Side-chain swaps in a nanobody against an FHA domain-containing protein

Target, an FHA domain-containing protein from the Parcubacteria group: MEDTRMGPHSADDTVINKCQAYFQLLIFTFGHKEHIANLKTGNNIIGRTDESDIIIRDCQVSKRHCTIQISPCGAFLSDDGSTNGTFVSCEKVGNSPRKLENGDTIHIGQSLLQFITNV

Starting nanobody, numbered sequentially along its chain: DVQLVESGGGLVQPGGSLRLSCAASGRLFGLVAMGWFRQAPGKEREFVVAINSAGKTKDAVSLEGRFTISRDNAKNTVYLQINSLRPEDTAVYYCASSFSPDASLFSREDRYQYWGQGTLVTVSS

In silico complex, binder last:
Amino acid sequence: MEDTRMGPHSADDTVINKCQAYFQLLIFTFGHKEHIANLKTGNNIIGRTDESDIIIRDCQVSKRHCTIQISPCGAFLSDDGSTNGTFVSCEKVGNSPRKLENGDTIHIGQSLLQFITNV
Amino acid sequence: DVQLVESGGGLVQPGGSLRLSCAASGRLFGLVAMGWFRQAPGKEREFVVAINSAGKTKDAVSLEGRFTISRDNAKNTVYLQINSLRPEDTAVYYCASSFSPDASLFSREDRYQYWGQGTLVTVSS
Repeated sequence: MEDTRMGPHSADDTVINKCQAYFQLLIFTFGHKEHIANLKTGNNIIGRTDESDIIIRDCQVSKRHCTIQISPCGAFLSDDGSTNGTFVSCEKVGNSPRKLENGDTIHIGQSLLQFITNV
Repeated sequence: DVQLVESGGGLVQPGGSLRLSCAASGRLFGLVAMGWFRQAPGKEREFVVAINSAGKTKDAVSLEGRFTISRDNAKNTVYLQINSLRPEDTAVYYCASSFSPDASLFSREDRYQYWGQGTLVTVSS
């Protein structure tokens, strides 16, 4: 009864794909250079002031405009009582969080935020 | 930034049809709403029709559906089809673009960030 059956362990390492999940916003604001912001796990507050996690230099964006929550269940966008509303794919975000998919466009004020993810 | 150039204006007979084009430059075309406004001699500029990036449209109620907007994202171009032309349709027609997708705001000029130079449509009496 030899336990030489412990052959190559390559089977347990051959299917491991170390693809790191990422979540980003590509941000376009009228009058400003486009840029990319990274989203963290948990809440990402988006708004006009520096108390936000993601700051949008747009006078038509509320101080605290909307929040993207990143969790294992996905990315969810909610409007935080904004004056001008939050839109995804041209539909206003209502009282319930809206699930984001790769390529979705978020419109707030005079700004466009394209949601980008590898998952 | 977006540059907009209208074309297709000219002299037409009453009851005829005309198609205006608005060529856009820049990578944002597929993400913005596009609209048409017009200004008749001695009148305020008025909303005609608009379309957002998802294809939702709104037209001015007073125009009774004679004006149809469409967009071709592959060519970065928006079109205005004008049917059953009348002398009161004589105006300079302007193309404009807006970051806002909200159809309730399509008629508001102050929601459009970029404007073309206009193209003249004259409908003979």

All structures and binding effects described here were computed, not measured.

Step 1. Leu31Tyr/Asn52His was applied to the starting nanobody, the first template (the best design so far). In CDR1, Leu31 grazed target Phe28, Thr105, Leu112 and Gln114; in CDR2, Asn52 rested against target Cys90. Under these swaps, the predicted interface became far weaker. The variant could not be placed reliably on the target. Either ring may have been a poor fit, but their effects could not be separated.

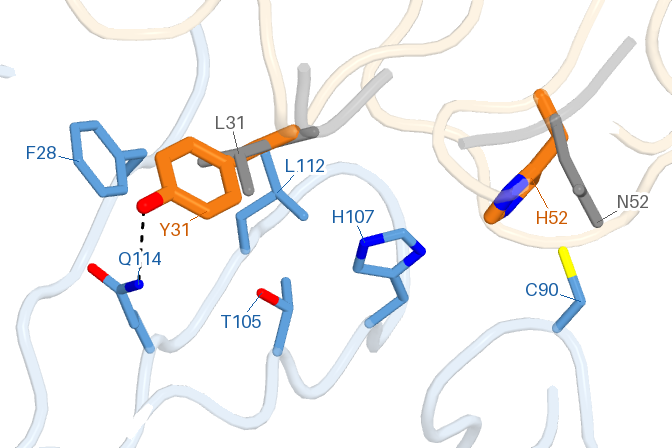
Leu31Tyr/Asn52His, with old side chains in gray, new ones in orange and target residues, including Phe28, Cys90, Thr105 and Leu112, in blue. Each close-up shows one of several predicted models, with close polar atoms joined by dashes; the description keeps to bonds found in a majority of the models.

Step 2. Phe99Met/Asp102Thr changed two CDR3 residues: Phe99, which packed against target Phe30, Gln110 and Leu112, and Asp102, which lay against target Phe87. On this prediction, the pair made binding much weaker, and no dependable pose emerged. Flexible methionine may have replaced a flat ring poorly on this largely nonpolar patch, although the loss of aspartate could also have mattered.

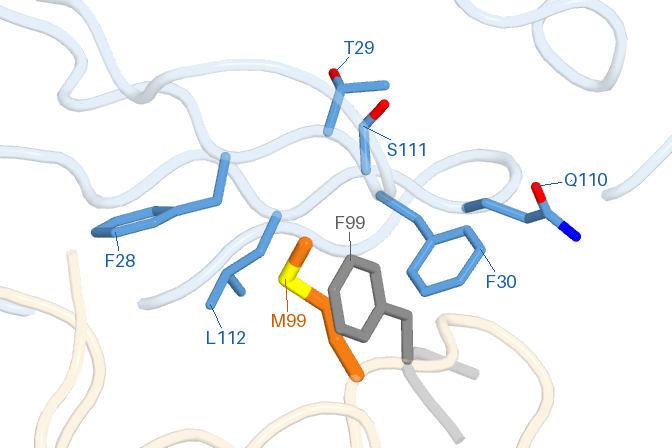
Phe99Met beside target Phe28, Phe30, Gln110 and Leu112.

Step 3. Phe99Leu/Tyr114Leu replaced two aromatic CDR3 residues, both of which contacted target Phe30. With the leucines in place, modelled binding fell, and the binder's position was uncertain. Leucine is hydrophobic but offers no ring face, so nonpolar character alone was perhaps insufficient at one or both sites.

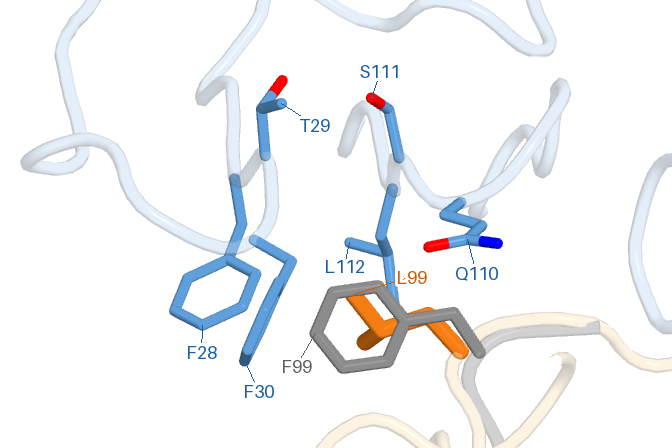
Phe99Leu near target Phe30, Gln110 and Leu112.

Step 4. Pro101Lys altered the CDR3 proline that nestled against target Phe87, Cys90 and His107. Adding this swap was expected to make binding far weaker, and it left no trustworthy pose. Proline both restrains a loop and supplies a compact nonpolar surface; a long, charged lysine probably served neither purpose.

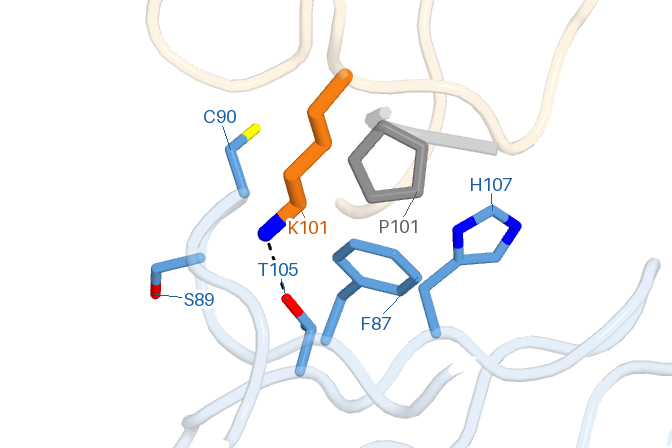
Pro101Lys with target Phe87, Cys90 and His107.

Step 5. Phe99Glu/Pro101Tyr combined swaps at the CDR3 residues facing target Phe30, Gln110 and Leu112 (Phe99) and target Phe87, Cys90 and His107 (Pro101). The nanobody ended up a much weaker predicted binder, with no well-defined placement. Burying glutamate against nonpolar groups is costly, and tyrosine, like lysine, lacks proline's compactness and backbone restraint. Either could have accounted for the result.

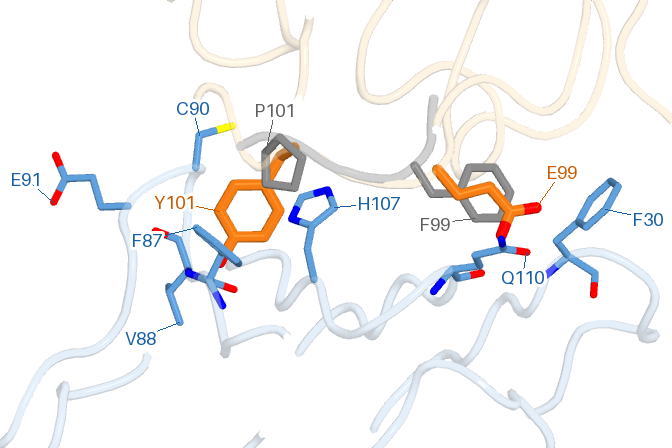
Phe99Glu/Pro101Tyr laid onto the template's pose, with target Phe30, Phe87, Cys90, His107 and Gln110.

Step 6. Ala54Leu enlarged a CDR2 residue whose methyl group touched target Cys90. Computed affinity decreased relative to the template, and the model did not settle on a pose. Because the swap was made alone, it suggested that there was little spare room beside this target loop.

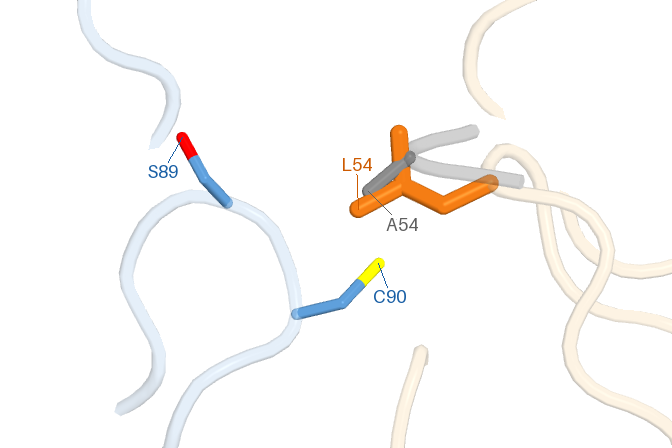
Ala54Leu next to target Ser89 and Cys90.

Step 7. Leu31Phe/Arg111Asn changed two loosely engaged residues: Leu31 in CDR1, which skimmed target Phe28, Thr105, Leu112 and Gln114, and Arg111 in CDR3, which brushed target Asn84. Under these swaps, the modelled interface became stronger, and the variant became the template. Phe31 packed against target Thr105 and Leu112, and its backbone formed a hydrogen bond to target His107, while Asn111 had no persistent contact. Binder Phe99 gained contact with target Phe28 and lost it with target Phe30. The new ring plausibly covered the target's strands better, though neither swap was tested alone. The similar tyrosine in step 1 may have been undermined by its hydroxyl or by the accompanying Asn52His.

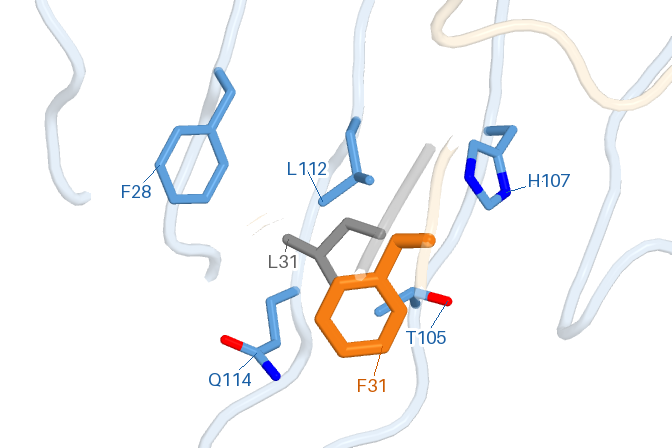
Leu31Phe with target Phe28, Thr105, His107, Leu112 and Gln114.

Step 8. Ala103Pro changed a CDR3 residue that had no lasting contact with the target. On this prediction, the swap made binding stronger, and it was carried forward. Pro103 also stayed clear of the target, so contacts did not explain the gain. The proline may have stiffened the loop that presented binder Phe99, Pro101 and Asp102.

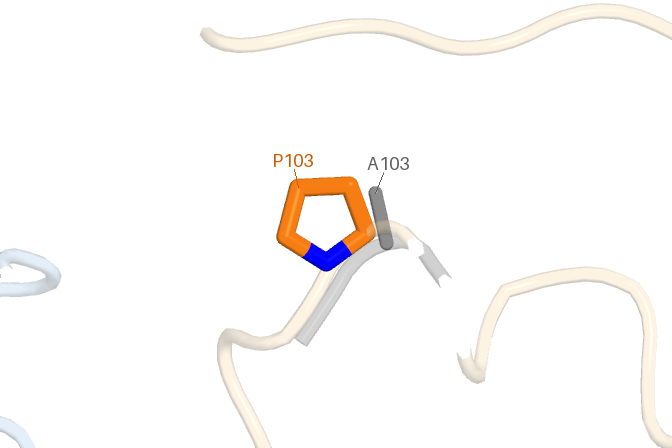
Ala103Pro, with no target residue close enough to be drawn.

Step 9. Leu28Tyr/Asn52Val replaced CDR1 Leu28, which leaned on target Phe28, and CDR2 Asn52, which met target Cys90. With these swaps in place, predicted binding fell sharply, and no reliable pose was obtained. Tyrosine may have been too bulky, or valine may have lacked polar interactions by which asparagine supported CDR2.

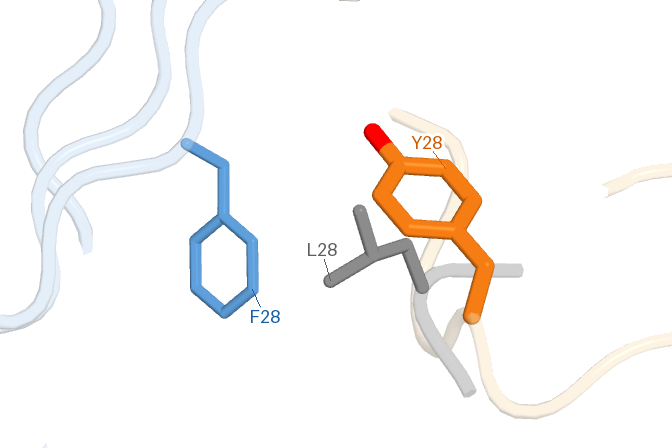
Leu28Tyr laid onto the template's pose, beside target Phe28.

Step 10. Asn52Tyr/Gln113Ile altered Asn52, the CDR2 neighbour of target Cys90, and Gln113 in CDR3, which by then lay against target Phe30 and Gln110. Adding the pair was expected to weaken binding greatly, and the complex could not be modelled with confidence. Both swaps removed an amide. This was another poor result for a variant lacking Asn52, although isoleucine could have shared the blame.

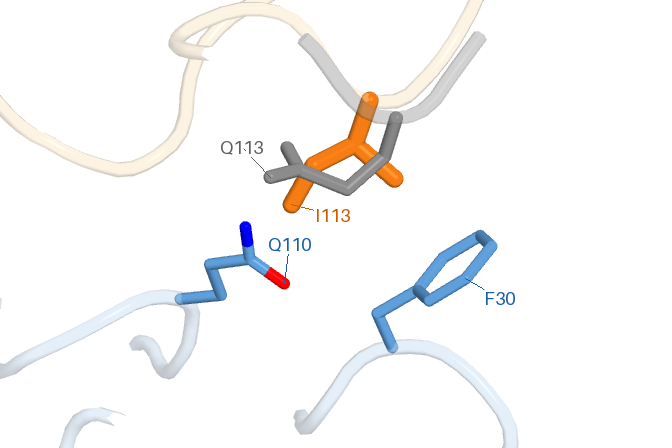
Gln113Ile beside target Phe30 and Gln110.

Step 11. Leu28Phe/Ala54Val enlarged the CDR1 residue touching target Phe28 and the CDR2 residue touching target Cys90. The nanobody ended up a weaker binder in the model. Both new side chains kept the same partners, so no lost contact accounted for the decline. Crowding at position 54 would agree with step 6, but a poor fit of the ring at position 28 was also possible.

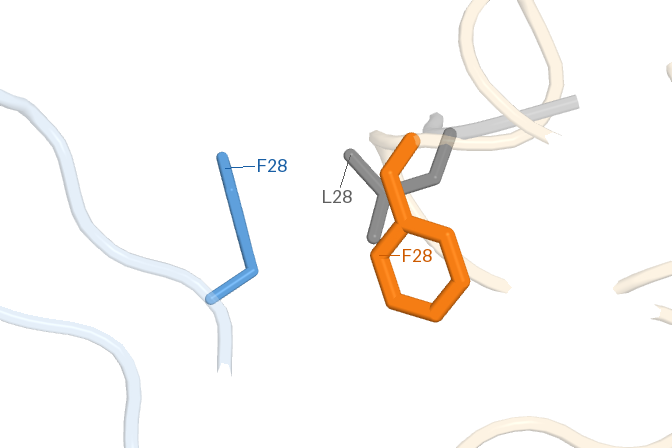
Leu28Phe against target Phe28.

Step 12. Ser53Tyr/Tyr114Thr changed CDR2 Ser53, at the fringe of target Cys90, and CDR3 Tyr114, which rested on target Phe30. Predicted affinity decreased greatly relative to the template. Tyr53 packed against target Cys90 and His107 and hydrogen-bonded to the latter, whereas Thr114 made no stable contact. The new CDR2 interactions did not secure a gain, perhaps because uncovering target Phe30 cost more or because the added bulk strained CDR2.

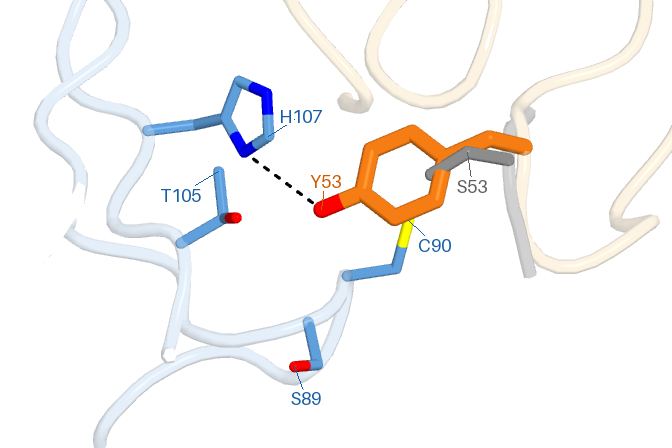
Ser53Tyr with target Ser89, Cys90, Thr105 and His107.

Step 13. Asn52Ile/Gln113Asp replaced the CDR2 amide beside target Cys90 and the CDR3 amide beside target Phe30 and Gln110. Under these swaps, the computed interface became far weaker, and the binding geometry was unresolved. Aspartate would have put a short, charged group near an aromatic ring. Histidine, valine, tyrosine and isoleucine at position 52 had now all accompanied large predicted losses, which implicated Asn52 without isolating it.

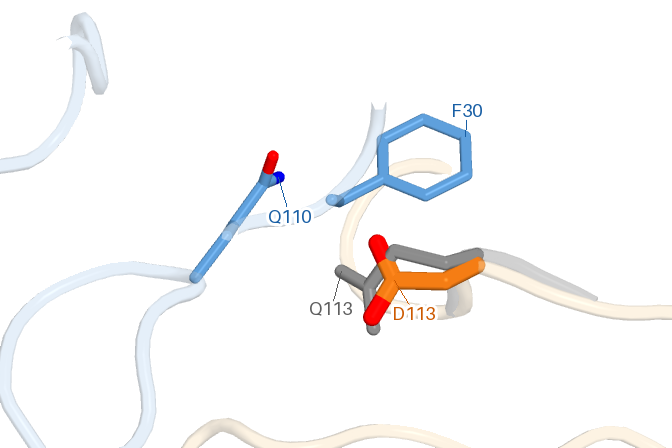
Gln113Asp laid onto the template's pose, with target Phe30 and Gln110.

Step 14. Arg27Gln/Ser53Thr changed CDR1 Arg27, which formed a salt bridge with target Glu34 and lay against target Phe28, and CDR2 Ser53, which only grazed target Cys90. On this prediction, the pair made binding much weaker. Gln27 no longer held on to the target, while Thr53 remained as marginal as serine. Loss of the charge pair was the likelier cause, since glutamine is neutral and shorter than arginine, though an effect of threonine was not excluded.

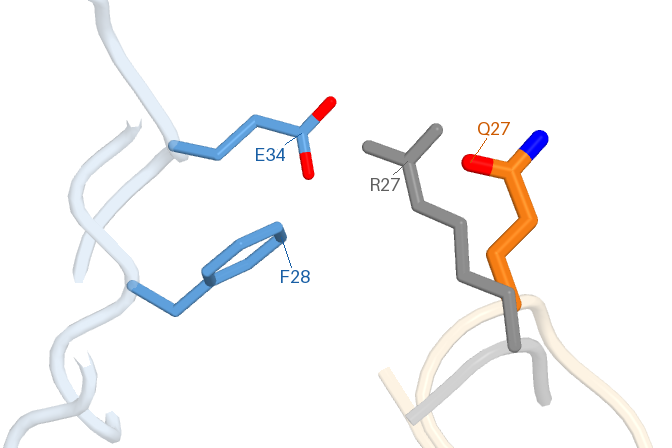
Arg27Gln near target Phe28 and Glu34.

Step 15. Val32Ile lengthened a CDR1 side chain that made no consistent contact with the target. With this swap in place, modelled binding stayed roughly level, and the template was retained. Ile32 did not engage the target either, so the extra methylene apparently had little to contribute.

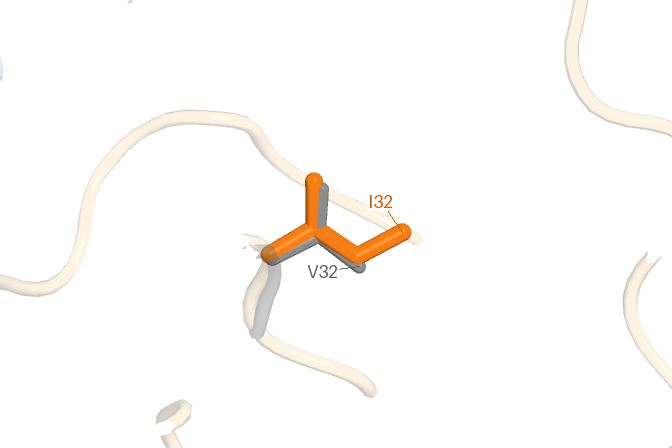
Val32Ile, with no target residue near enough to be shown.

Step 16. Tyr114Ile exchanged the CDR3 ring lying on target Phe30 for a branched aliphatic group. Adding it was expected to make little difference to binding, and it was not carried forward. Ile114 still packed against target Phe30, which the smaller, more polar threonine had not done in step 12. A sizeable hydrophobic group therefore seemed sufficient here, making Phe99Leu the more likely source of the loss in step 3.

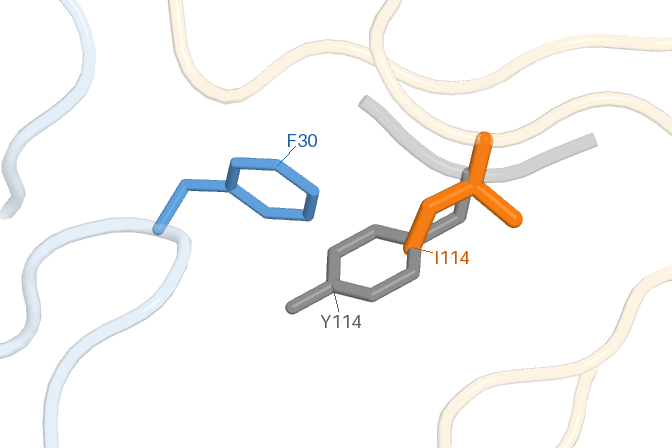
Tyr114Ile against target Phe30.

Step 17. Arg27Asn/Gln113Tyr replaced the CDR1 arginine that contacted target Glu34 and Phe28 and the CDR3 glutamine that contacted target Phe30 and Gln110. The nanobody ended up a weaker predicted binder. Asn27 lost its hold on the target, while Tyr113 kept glutamine's partners and added a hydrogen bond to target Gln60. Binder Ser98 and the backbones of binder Phe99 and Asn111 gained hydrogen bonds to target Gln110, but binder Asn52 parted from target Cys90. The binder appeared to have shifted, and its new polar contacts probably did not repay the missing salt bridge and CDR2 contact.

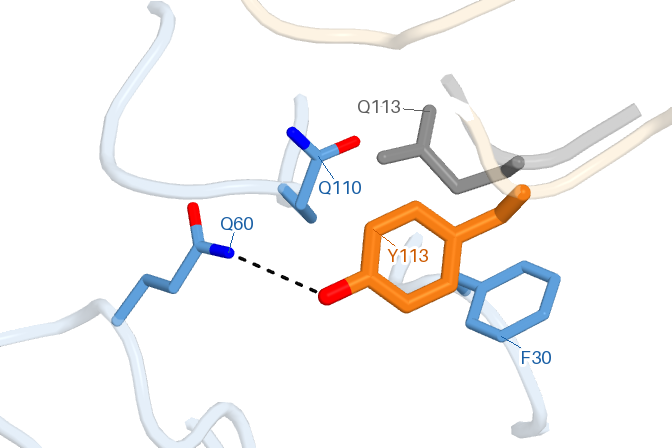
Gln113Tyr with target Phe30, Gln60 and Gln110.

Step 18. Leu28Ile/Gly30Arg changed two CDR1 residues: Leu28, which packed against target Phe28, and Gly30, which had no regular target contact. Computed affinity increased relative to the template, and both swaps were kept. Ile28 preserved the contact with target Phe28, Arg30 found no steady partner, and binder Phe99 picked up packing against target Leu112. Branching near the backbone or the removal of a flexible glycine may have steadied CDR1, but the contacts did not show which swap mattered.

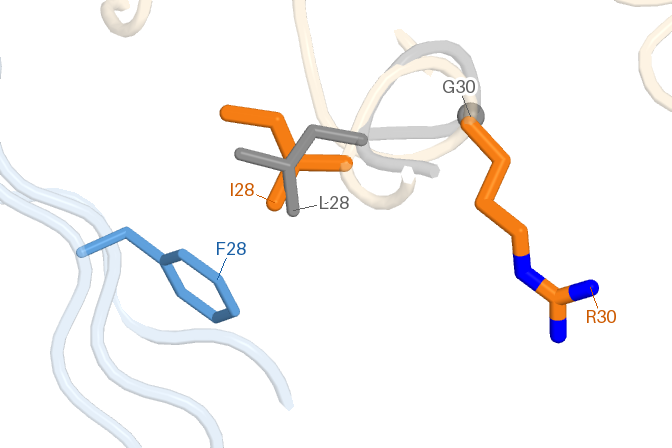
Leu28Ile/Gly30Arg near target Phe28.

The best design was that of step 18, which carried Leu28Ile/Gly30Arg/Leu31Phe/Ala103Pro/Arg111Asn. It was predicted to bind far better than the starting nanobody, and its interface was modelled with moderate confidence.

Final nanobody: DVQLVESGGGLVQPGGSLRLSCAASGRIFRFVAMGWFRQAPGKEREFVVAINSAGKTKDAVSLEGRFTISRDNAKNTVYLQINSLRPEDTAVYYCASSFSPDPSLFSREDNYQYWGQGTLVTVSS

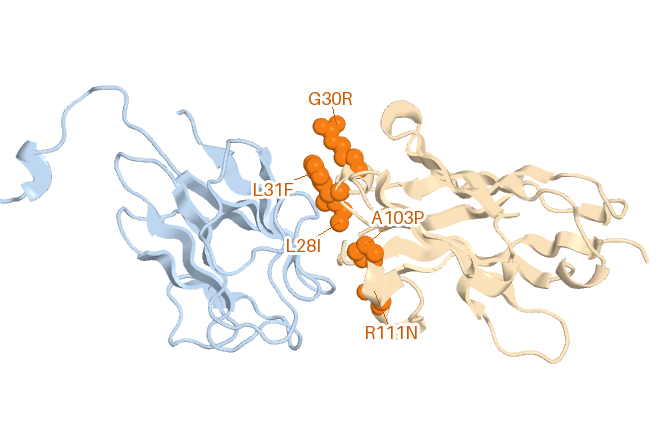
The whole final complex, with the target in pale blue, the binder in pale orange and side chains that differ from the start as orange spheres.

Overall, the predictions favored nonpolar coverage of the target's strands and adjoining loops. Binder Phe99 was central, ending against target Phe28, Phe30, Gln110, Ser111 and Leu112. Phenylalanine also suited binder position 31, over target Thr105 and Leu112, and an aliphatic residue suited binder position 28, against target Phe28. Target Phe30 was further covered by binder Gln113 and by position 114, where tyrosine or isoleucine served. Around target Phe87, Cys90 and His107, the models favored the compact binder residues Pro101, Asp102, Asn52 and Ala54, while target Glu34 called for the long, positive side chain of binder Arg27. Away from the contacts, proline was preferred at binder position 103.

The predictions argued most directly against lysine at binder position 101 and leucine at 54, each tested alone. Paired swaps also counselled against removing the Phe99 ring, replacing Asn52, neutralizing Arg27 or placing a small polar residue at 114. In these models, extra hydrogen bonds did not rescue designs that had given up existing packing or the salt bridge.